Scientist: The target is a YCII-related domain-containing protein: MTVDWGLLTGRQGDKGKHQLPNTKHPTPKDKYQMPKYVLLGSYCEDVLEKRAPYRQAHLDGLAKQKESGVLITIGPTKDVTKVFGIYEADDEATVRQLIENDPYWQNGIWTEYSIQEWIQAI

The starting minibinder is: SEARRRLLEELRRMARELIEELKGMSGEERYKRFMKVVAKMMKKVLKSGVSLELYFRLQAILDRYGAPEGEEKFDEDVESGKVEELFKEALQ

The predicted pose of the binder on its target:
């Protein structure tokens, strides 16, 4: 079985018996959706005063990420103990680099994080 | 509302006490004490559930003095009475 969109694996293999690349099939681009990723992270203790020296640079960076389309939304929980965000990027490594270059990560305002690929149902 | 009025009165009292306390302090300790007390006010607003607008007004005060060189700007603003004006505006 092959899917004709495979490029690297070649035979895609699967269990094949036919060609798929033809008319009436949706074009590959009609089905591609850039992956989305969920950030879940933790703030340090005494966050409101400790983040203050870095908050403007953090917000400036987020604004650029949002303008570019890679950041969909982000914010803290109401008690400011956790951060939640949604990213749209080609791979997880891109998202990790954005997080690890953030002033909050570099200065210990965020103390841990995880990223998971996410499927938007609605 | 009555809950909002009570919260504002408490925050105004905290601000007045802080302004008096800062008069007897200087340097990094004065700056750190100020930042910690404003953060405490913000936590009270969050726990009260009464006004997210008040939270953001207090956040703006932290932002004014949390930026690079904010500590130096803070000392000037304490001496000129600007810090007290900022509290009066935020806690109207």
């Amino acid at each position: 079985m092959t899917v004709d969109w495979g490029l690297l694996t070649g035979r895609q293999g699967d269990k094949g018996k036919h060609q798929l690349p033809n008319t009436k099939h949706p074009t590959p681009k009609d089905k591609y959706q850039m992956p989305k990723y969920v950030l879940l992270g933790s703030y340090c203790e005494d966050v409101l005063e400790k983040r203050a020296p870095y908050r403007q640079a953090h917000l400036d960076g987020l604004a650029k990420q949002k303008e570019s389309g890679v950041l969909i939304t982000i914010g803290p929980t109401k008690d400011v103990t956790k951060v939640f965000g949604i990213y749209e990027a080609d791979d997880e490594a891109t998202v990790r680099q954005l997080i690890e270059n953030d002033p909050y990560w570099q200065n210990g305002i965020w103390t841990e994080y995880s990223i998971q690929e996410w499927i938007q149902a609605i | 509302s009555e809950a909002r009025r009570r919260l504002l009165e408490e925050l105004r009292r905290m601000a007045r006490e802080l302004i008096e306390e800062l008069k007897g302090m200087s340097g990094e300790e004065r700056y750190k004490r100020f930042m910690k007390v404003v953060a405490k006010m913000m936590k009270k607003v969050l726990k009260s559930g009464v006004s997210l607008e008040l939270y953001f007004r207090l956040q703006a005060i932290l932002d004014r003095y949390g930026a690079p060189e904010g500590e130096e700007k803070f000392d000037e603003d304490v001496e000129s009475g600007k810090v007290e004006e900022l509290f009066k505006e935020a806690l109207q």

Every structure and outcome here reflects a computed view of the interface rather than a laboratory measurement.

After changing binder glycine 66 to alanine, how well does it bind?

Colleague: Less well than the start, by prediction. Gly66, in helix 3, grazes target Ala52 and Pro53. With alanine, the binder has no reliable placement, which those faint contacts don't explain.

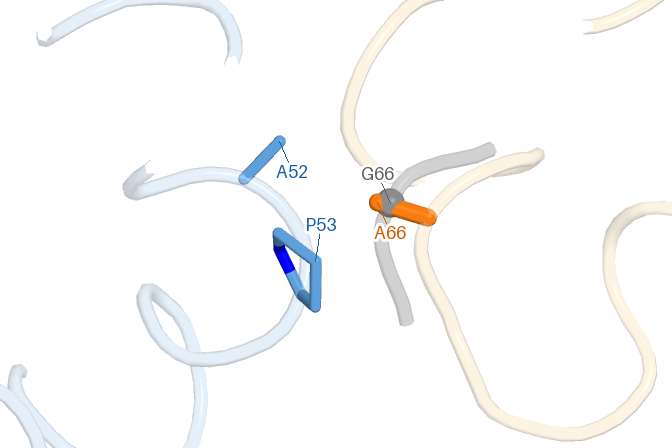
Glycine 66 to alanine beside target Ala52 and Pro53, with the old residue gray, the new one orange and target residues blue. Dashes in these pictures mark polar contacts in a single prediction; the discussion ignores those that don't recur across predictions.

Scientist: Compared with the running best, does aspartate 63 to valine improve binding?

Colleague: No, predicted binding declines. Binder Asp63 forms a salt bridge with target Arg55, and the valine design has no convincing pose. Losing the negative charge that complements the arginine is the likely cause.

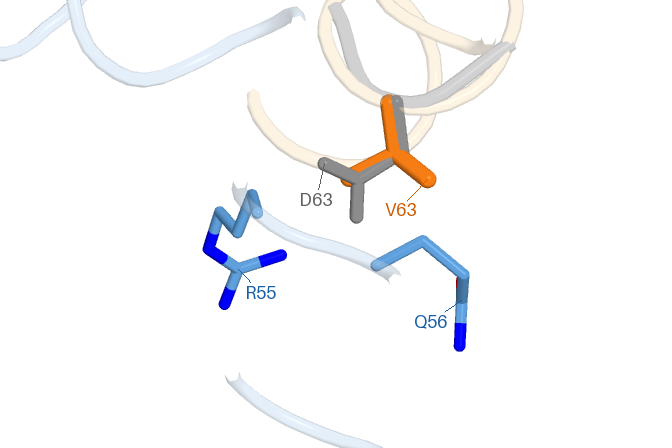
Aspartate 63 to valine, overlaid on the earlier pose beside target Arg55 and Gln56.

Scientist: Will a design combining methionine 35 to isoleucine, alanine 39 to serine and alanine 67 to proline bind worse?

Colleague: Yes, it is predicted to. Beforehand, binder Met35 brushes target Glu49 and Ala52, binder Ala39 rests against target Leu48 and Glu49, and binder Ala67 has no lasting contact. Afterward the placement is uncertain, and no single replacement can be blamed.

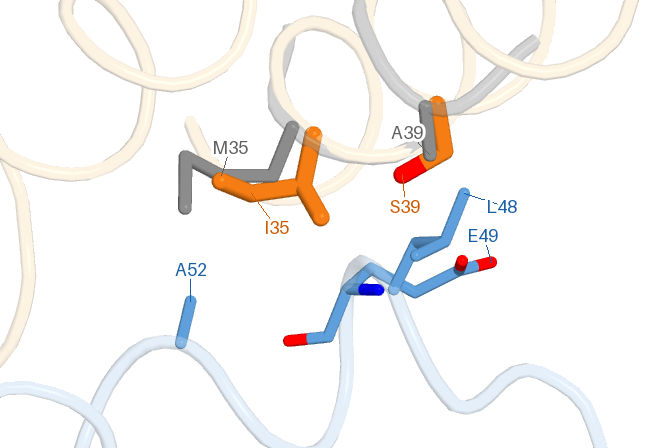
Alanine 39 to serine and methionine 35 to isoleucine, overlaid on the earlier pose near target Leu48, Glu49 and Ala52.

Scientist: Consider alanine 39 to arginine. Does it raise, lower or preserve binding?

Colleague: It lowers predicted binding. The alanine's methyl group, on helix 2, fits against target Leu48 and Glu49. Arginine yields no dependable pose, probably because its long, charged side chain lacks room.

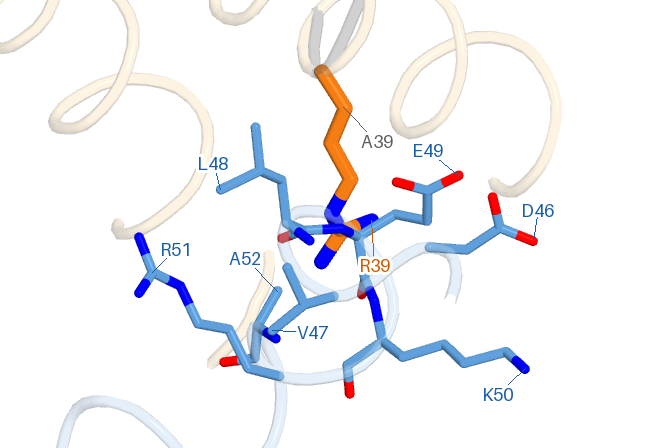
Alanine 39 to arginine, overlaid on the earlier pose beside target Asp46 through Ala52.

Scientist: After alanine 67 to tryptophan, how does the binder fare?

Colleague: It is expected to bind less well. Binder Ala67 sits in a loop without steady target contact, and tryptophan leaves the docking uncertain. The bulky ring may be hard to accommodate there.

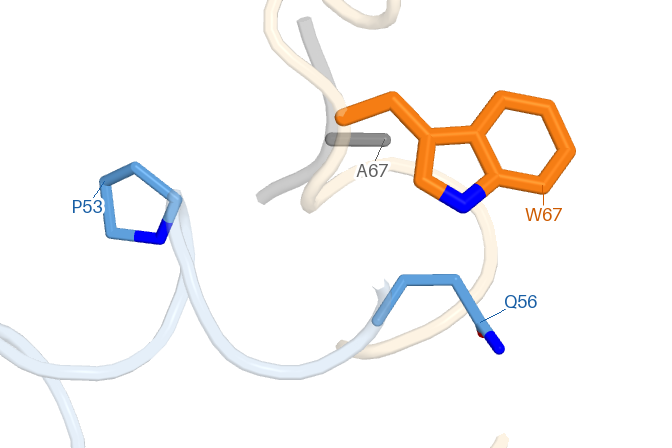
Alanine 67 to tryptophan near target Pro53 and Gln56.

Scientist: Does lysine 43 to aspartate improve on the running best?

Colleague: No, modelled binding declines. Binder Lys43 lightly touches target Asp46 and Leu48, whereas the new design finds no clear placement. Reversing the charge plausibly creates repulsion with the target's aspartate.

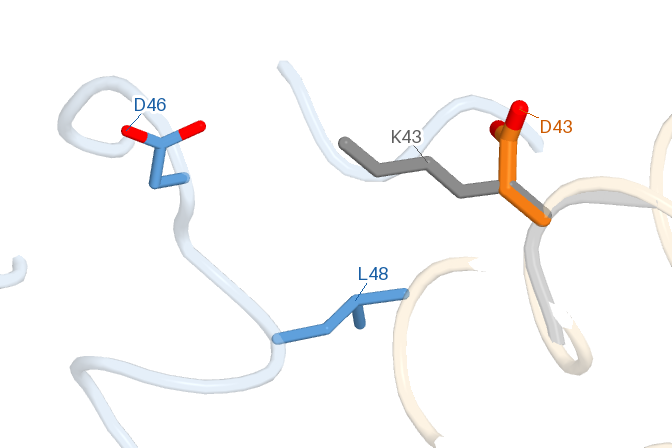
Lysine 43 to aspartate, overlaid on the earlier pose beside target Asp46 and Leu48.

Scientist: Is the methionine 35 to valine design going to bind worse?

Colleague: Yes, according to the prediction. Binder Met35 only just reaches target Glu49 and Ala52. Valine gives no trustworthy pose and may be too short. The start remains the running best.

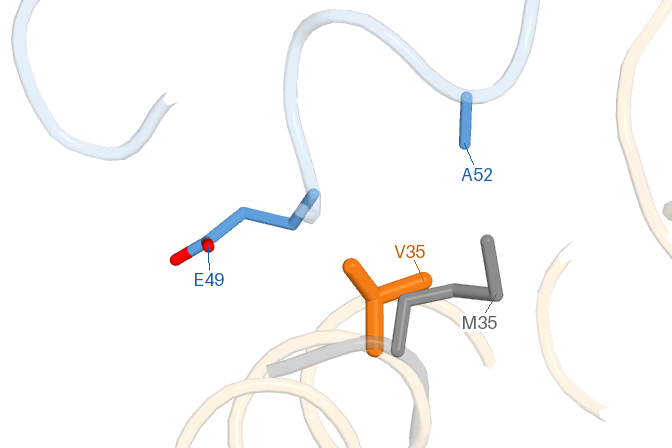
Methionine 35 to valine, overlaid on the earlier pose beside target Glu49 and Ala52.

Scientist: Consider leucine 46 to glutamine. What happens to binding?

Colleague: Predicted binding rises, making this the running best. Binder Leu46, in helix 2, skims target loop residues Lys78 and Val80. Glutamine's amide hydrogen-bonds to the backbone of that lysine, which leucine's side chain cannot do, and this probably explains the gain. Elsewhere, binder Met35 settles against target Ala52, while binder Tyr55 loses its hydrogen bond to target Arg51.

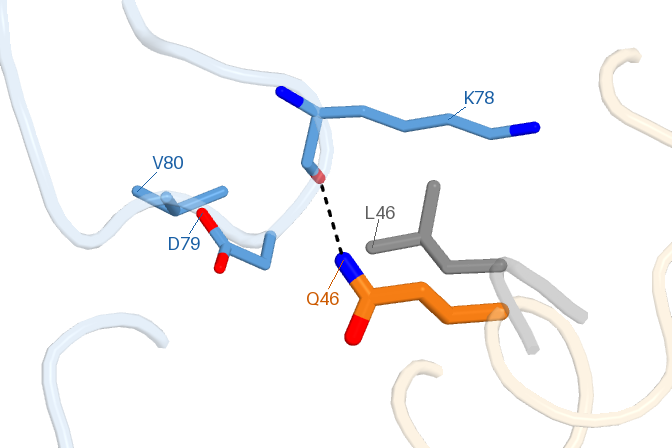
Leucine 46 to glutamine beside target Lys78, Asp79 and Val80.

Scientist: After methionine 35 to isoleucine alone, how well does that design bind?

Colleague: Better, by prediction, so the replacement is kept. Methionine lies against target Ala52 and Pro53, whereas isoleucine meets target Glu49 and Ala52. Binder Tyr55 also gains contact with target Leu48. Isoleucine may offer a compact fit with more reach than valine, though valine appears in a different background.

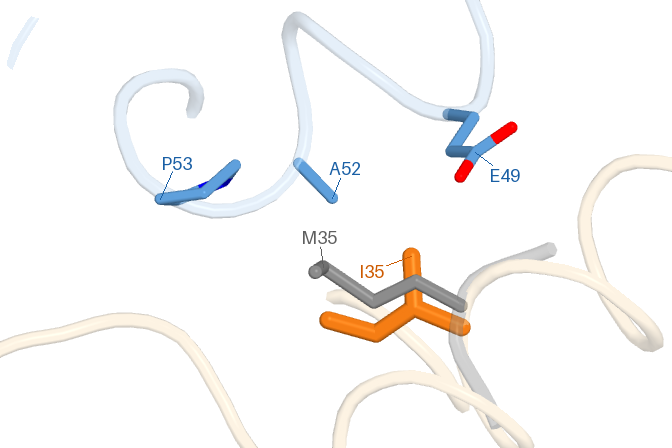
Methionine 35 to isoleucine beside target Glu49, Ala52 and Pro53.

Scientist: Against the running best, does leucine 62 to valine improve binding?

Colleague: No, predicted binding falls sharply. Binder Leu62 merely grazes target Leu48, yet valine leaves no reliable pose. That contact hardly explains the loss; valine's shorter reach or weaker preference for helices might.

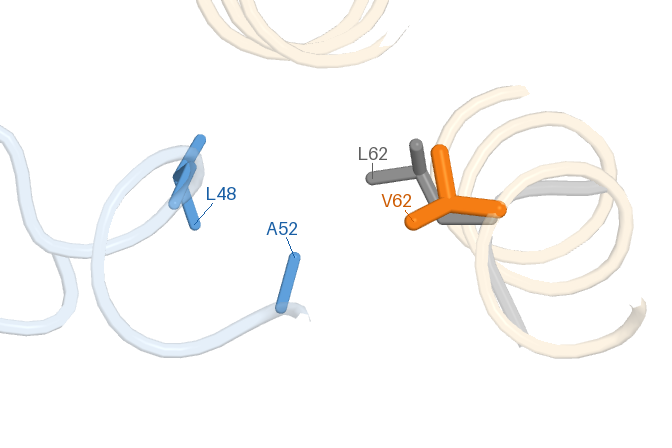
Leucine 62 to valine, overlaid on the earlier pose beside target Leu48 and Ala52.

Scientist: Will alanine 67 to glycine make binding worse?

Colleague: No, it is predicted to bind better and becomes the running best. Binder Ala67 brushes target Pro53, while glycine makes no steady contact. The contacts don't account for the gain, but glycine may let the loop relax.

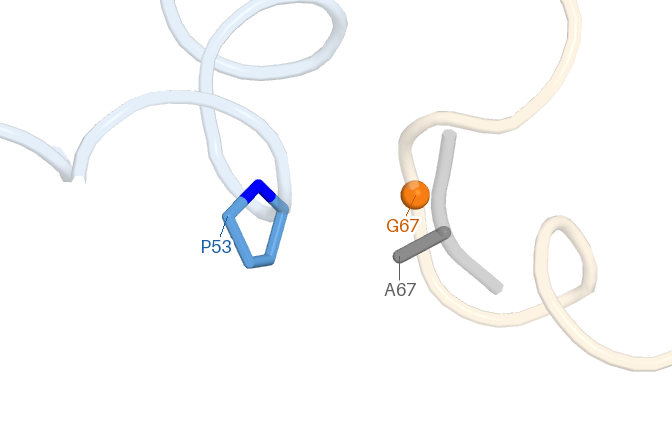
Alanine 67 to glycine near target Pro53.

Scientist: Consider glycine 66 to alanine in this background. Does binding rise, fall or hold?

Colleague: It falls in the prediction, so glycine stays. Binder Gly66 skims target Ala52, whereas alanine rests on target Gln56. That new contact doesn't explain the decline.

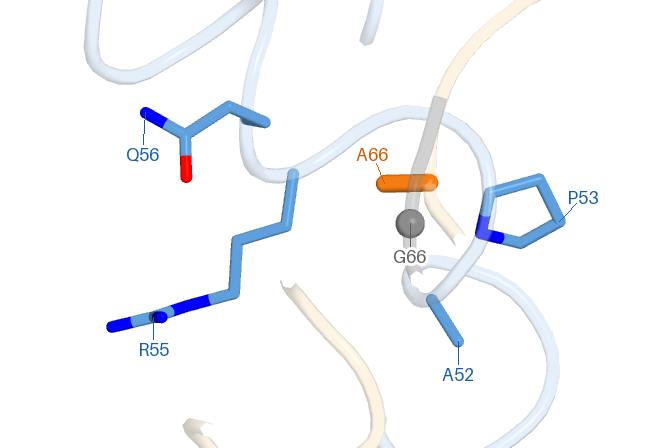
Glycine 66 to alanine beside target Ala52, Pro53, Arg55 and Gln56.

Scientist: After alanine 39 to tryptophan, how well does it bind?

Colleague: Far less well, by prediction. Binder Ala39 tucks against target Leu48 and Glu49, and tryptophan leaves no credible placement. As with arginine, the space seems too tight for a large side chain.

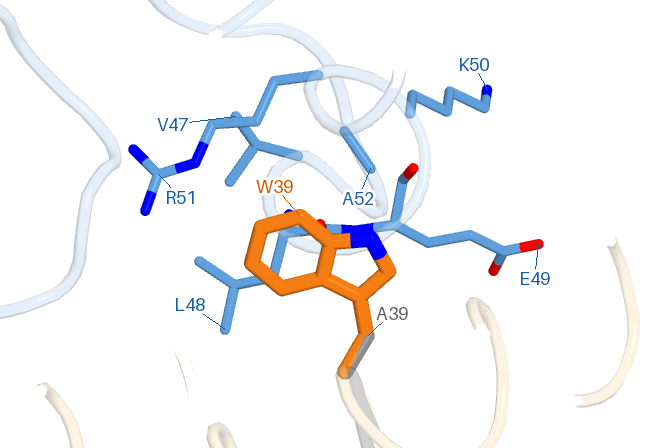
Alanine 39 to tryptophan, overlaid on the earlier pose beside target Val47 through Ala52.

Scientist: Do tyrosine 31 to glutamine, glycine 66 to alanine and glycine 70 to asparagine together improve on the running best?

Colleague: Yes, predicted binding improves greatly, and all three carry forward. Binder Ala66 nestles against target Ala52, which glycine only grazes. Binder Leu62 also meets target Ala52, and binder Pro68 meets target Pro53. Meanwhile, binder Gln46 loses contact with target Asp79, and binder Tyr55 loses a hydrogen bond to target Arg51 that comes and goes between designs.

Binder positions 31 and 70 have no steady target contact before or after. Since alanine alone fares worse, they may help reseat helix 3 indirectly, but the credit belongs to the combination.

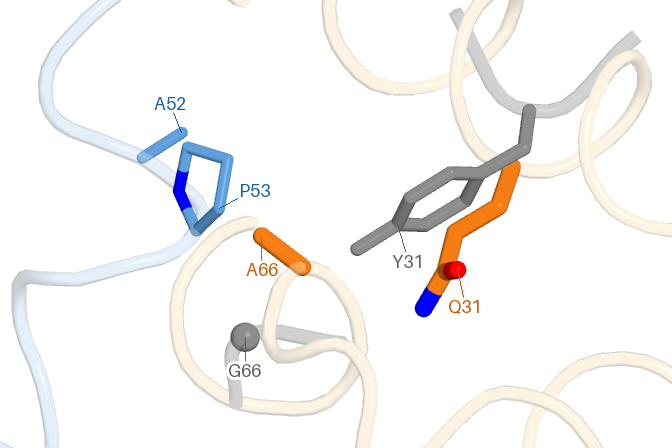
Glycine 66 to alanine and tyrosine 31 to glutamine, shown with target Ala52 and Pro53.

Scientist: Will methionine 42 to glutamine, glutamine 46 to leucine and glycine 67 to glutamine together make binding worse?

Colleague: Yes, far worse in the prediction. Binder position 42 brushes target Leu48 either way. Leucine 46 trades the hydrogen bond to target Lys78 for faint contacts with target Leu48, Lys78 and Val80. Binder position 67 goes from skimming target Ala52 and Pro53 to resting on Gln56, while binder Tyr55 leaves target Leu48 and hydrogen-bonds to Arg51. The lost backbone bond is a plausible cause, but this design doesn't isolate it.

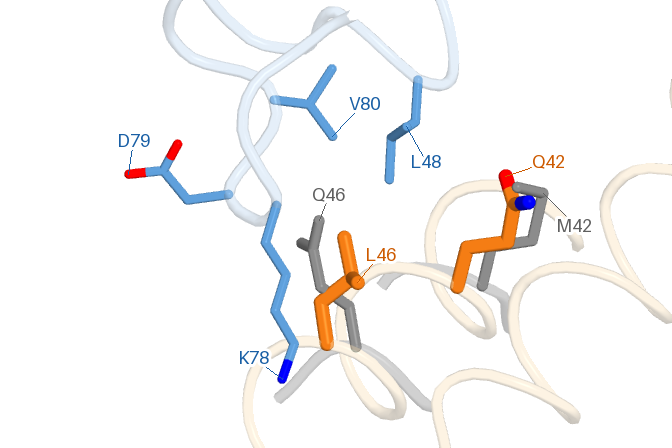
Glutamine 46 to leucine and methionine 42 to glutamine near target Leu48, Lys78, Asp79 and Val80.

Scientist: Consider alanine 66 to lysine. Does it raise, lower or preserve binding?

Colleague: It lowers predicted binding steeply. Binder Ala66 sits against target Ala52, and lysine gives no dependable pose. Crowding is a likely reason, perhaps with repulsion from target Arg51 and Arg55.

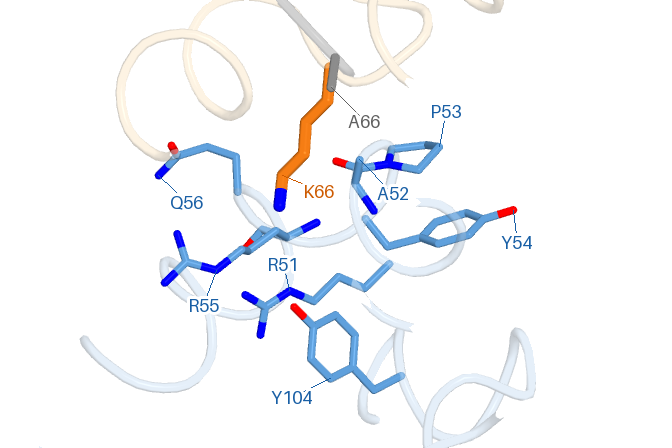
Alanine 66 to lysine, overlaid on the earlier pose beside target Arg51 through Gln56 and Tyr104.

Scientist: After proline 68 to isoleucine, how does the binder fare?

Colleague: It is expected to bind about as well, and proline stays. This binder loop residue lies against target Pro53, which isoleucine only brushes. Binder Tyr55 regains its hydrogen bond to target Arg51, possibly offsetting the looser fit.

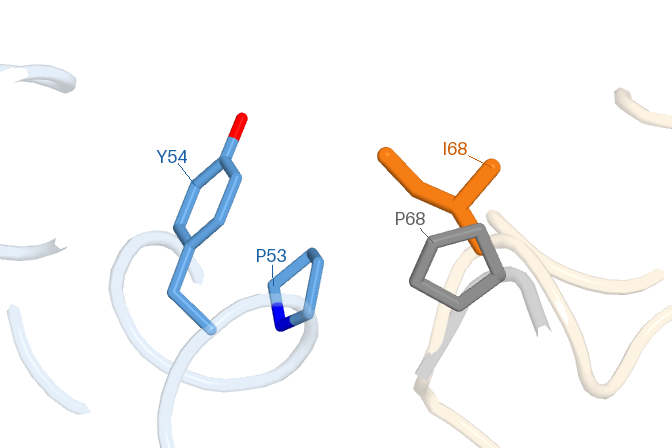
Proline 68 to isoleucine beside target Pro53 and Tyr54.

Scientist: Does glutamine 59 to isoleucine improve on the running best?

Colleague: No, modelled binding declines. Binder Gln59, in helix 3, hydrogen-bonds to target Arg51 and leans on target Arg55. Isoleucine keeps only the latter contact. Binder Tyr55 picks up a bond to Arg51, but apparently cannot make up for the amide.

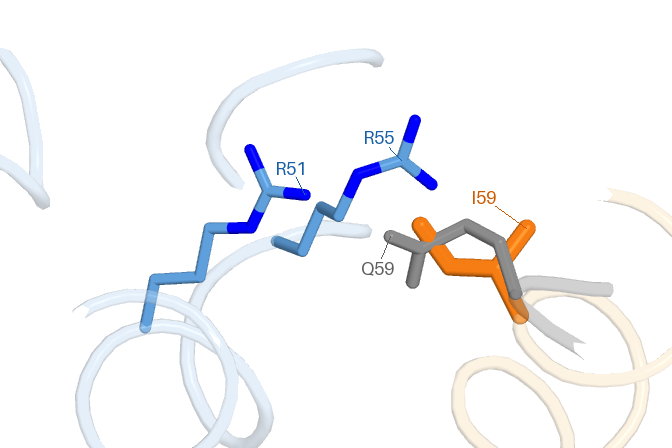
Glutamine 59 to isoleucine beside target Arg51 and Arg55.

Scientist: Which design is best overall?

Colleague: The one carrying binder Gln31, Ile35, Gln46, Ala66, Gly67 and Asn70. It is predicted to bind far better than the start, with a confidently modelled interface: SEARRRLLEELRRMARELIEELKGMSGEERQKRFIKVVAKMMKKVQKSGVSLELYFRLQAILDRYAGPENEEKFDEDVESGKVEELFKEALQ

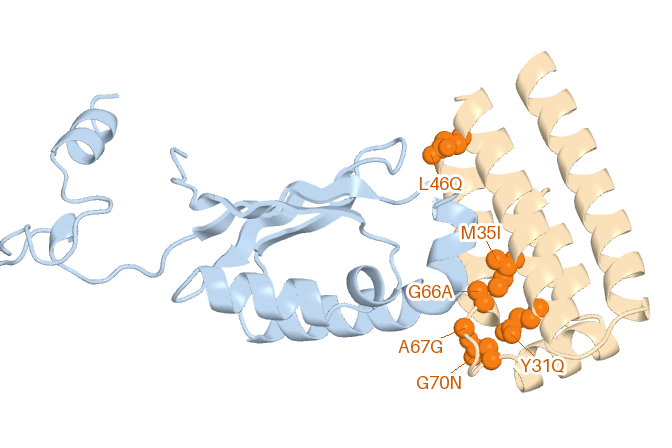
The final complex, with the target pale blue, the binder pale orange and side chains that differ from the start as orange spheres.

Scientist: What does this target want from a binder?

Colleague: The predictions favor close packing along the target helix at Leu48, Glu49, Ala52 and Pro53, supplied by binder Ile35, Lys36, Ala39, Tyr55, Leu62, Ala66 and Pro68. They also favor polar partners around that patch: binder Gln46 for the backbone of target Lys78, binder Gln59 for target Arg51, and negatively charged binder Asp63 for target Arg55.

On the binder, they favor small residues at 39, 66 and 67, with alanine at 66 preferred only alongside the replacements at 31 and 70. They disfavor bulk at those small positions, valine at 35 or 62, aspartate at 43, and nonpolar replacements at 46, 59 or 63.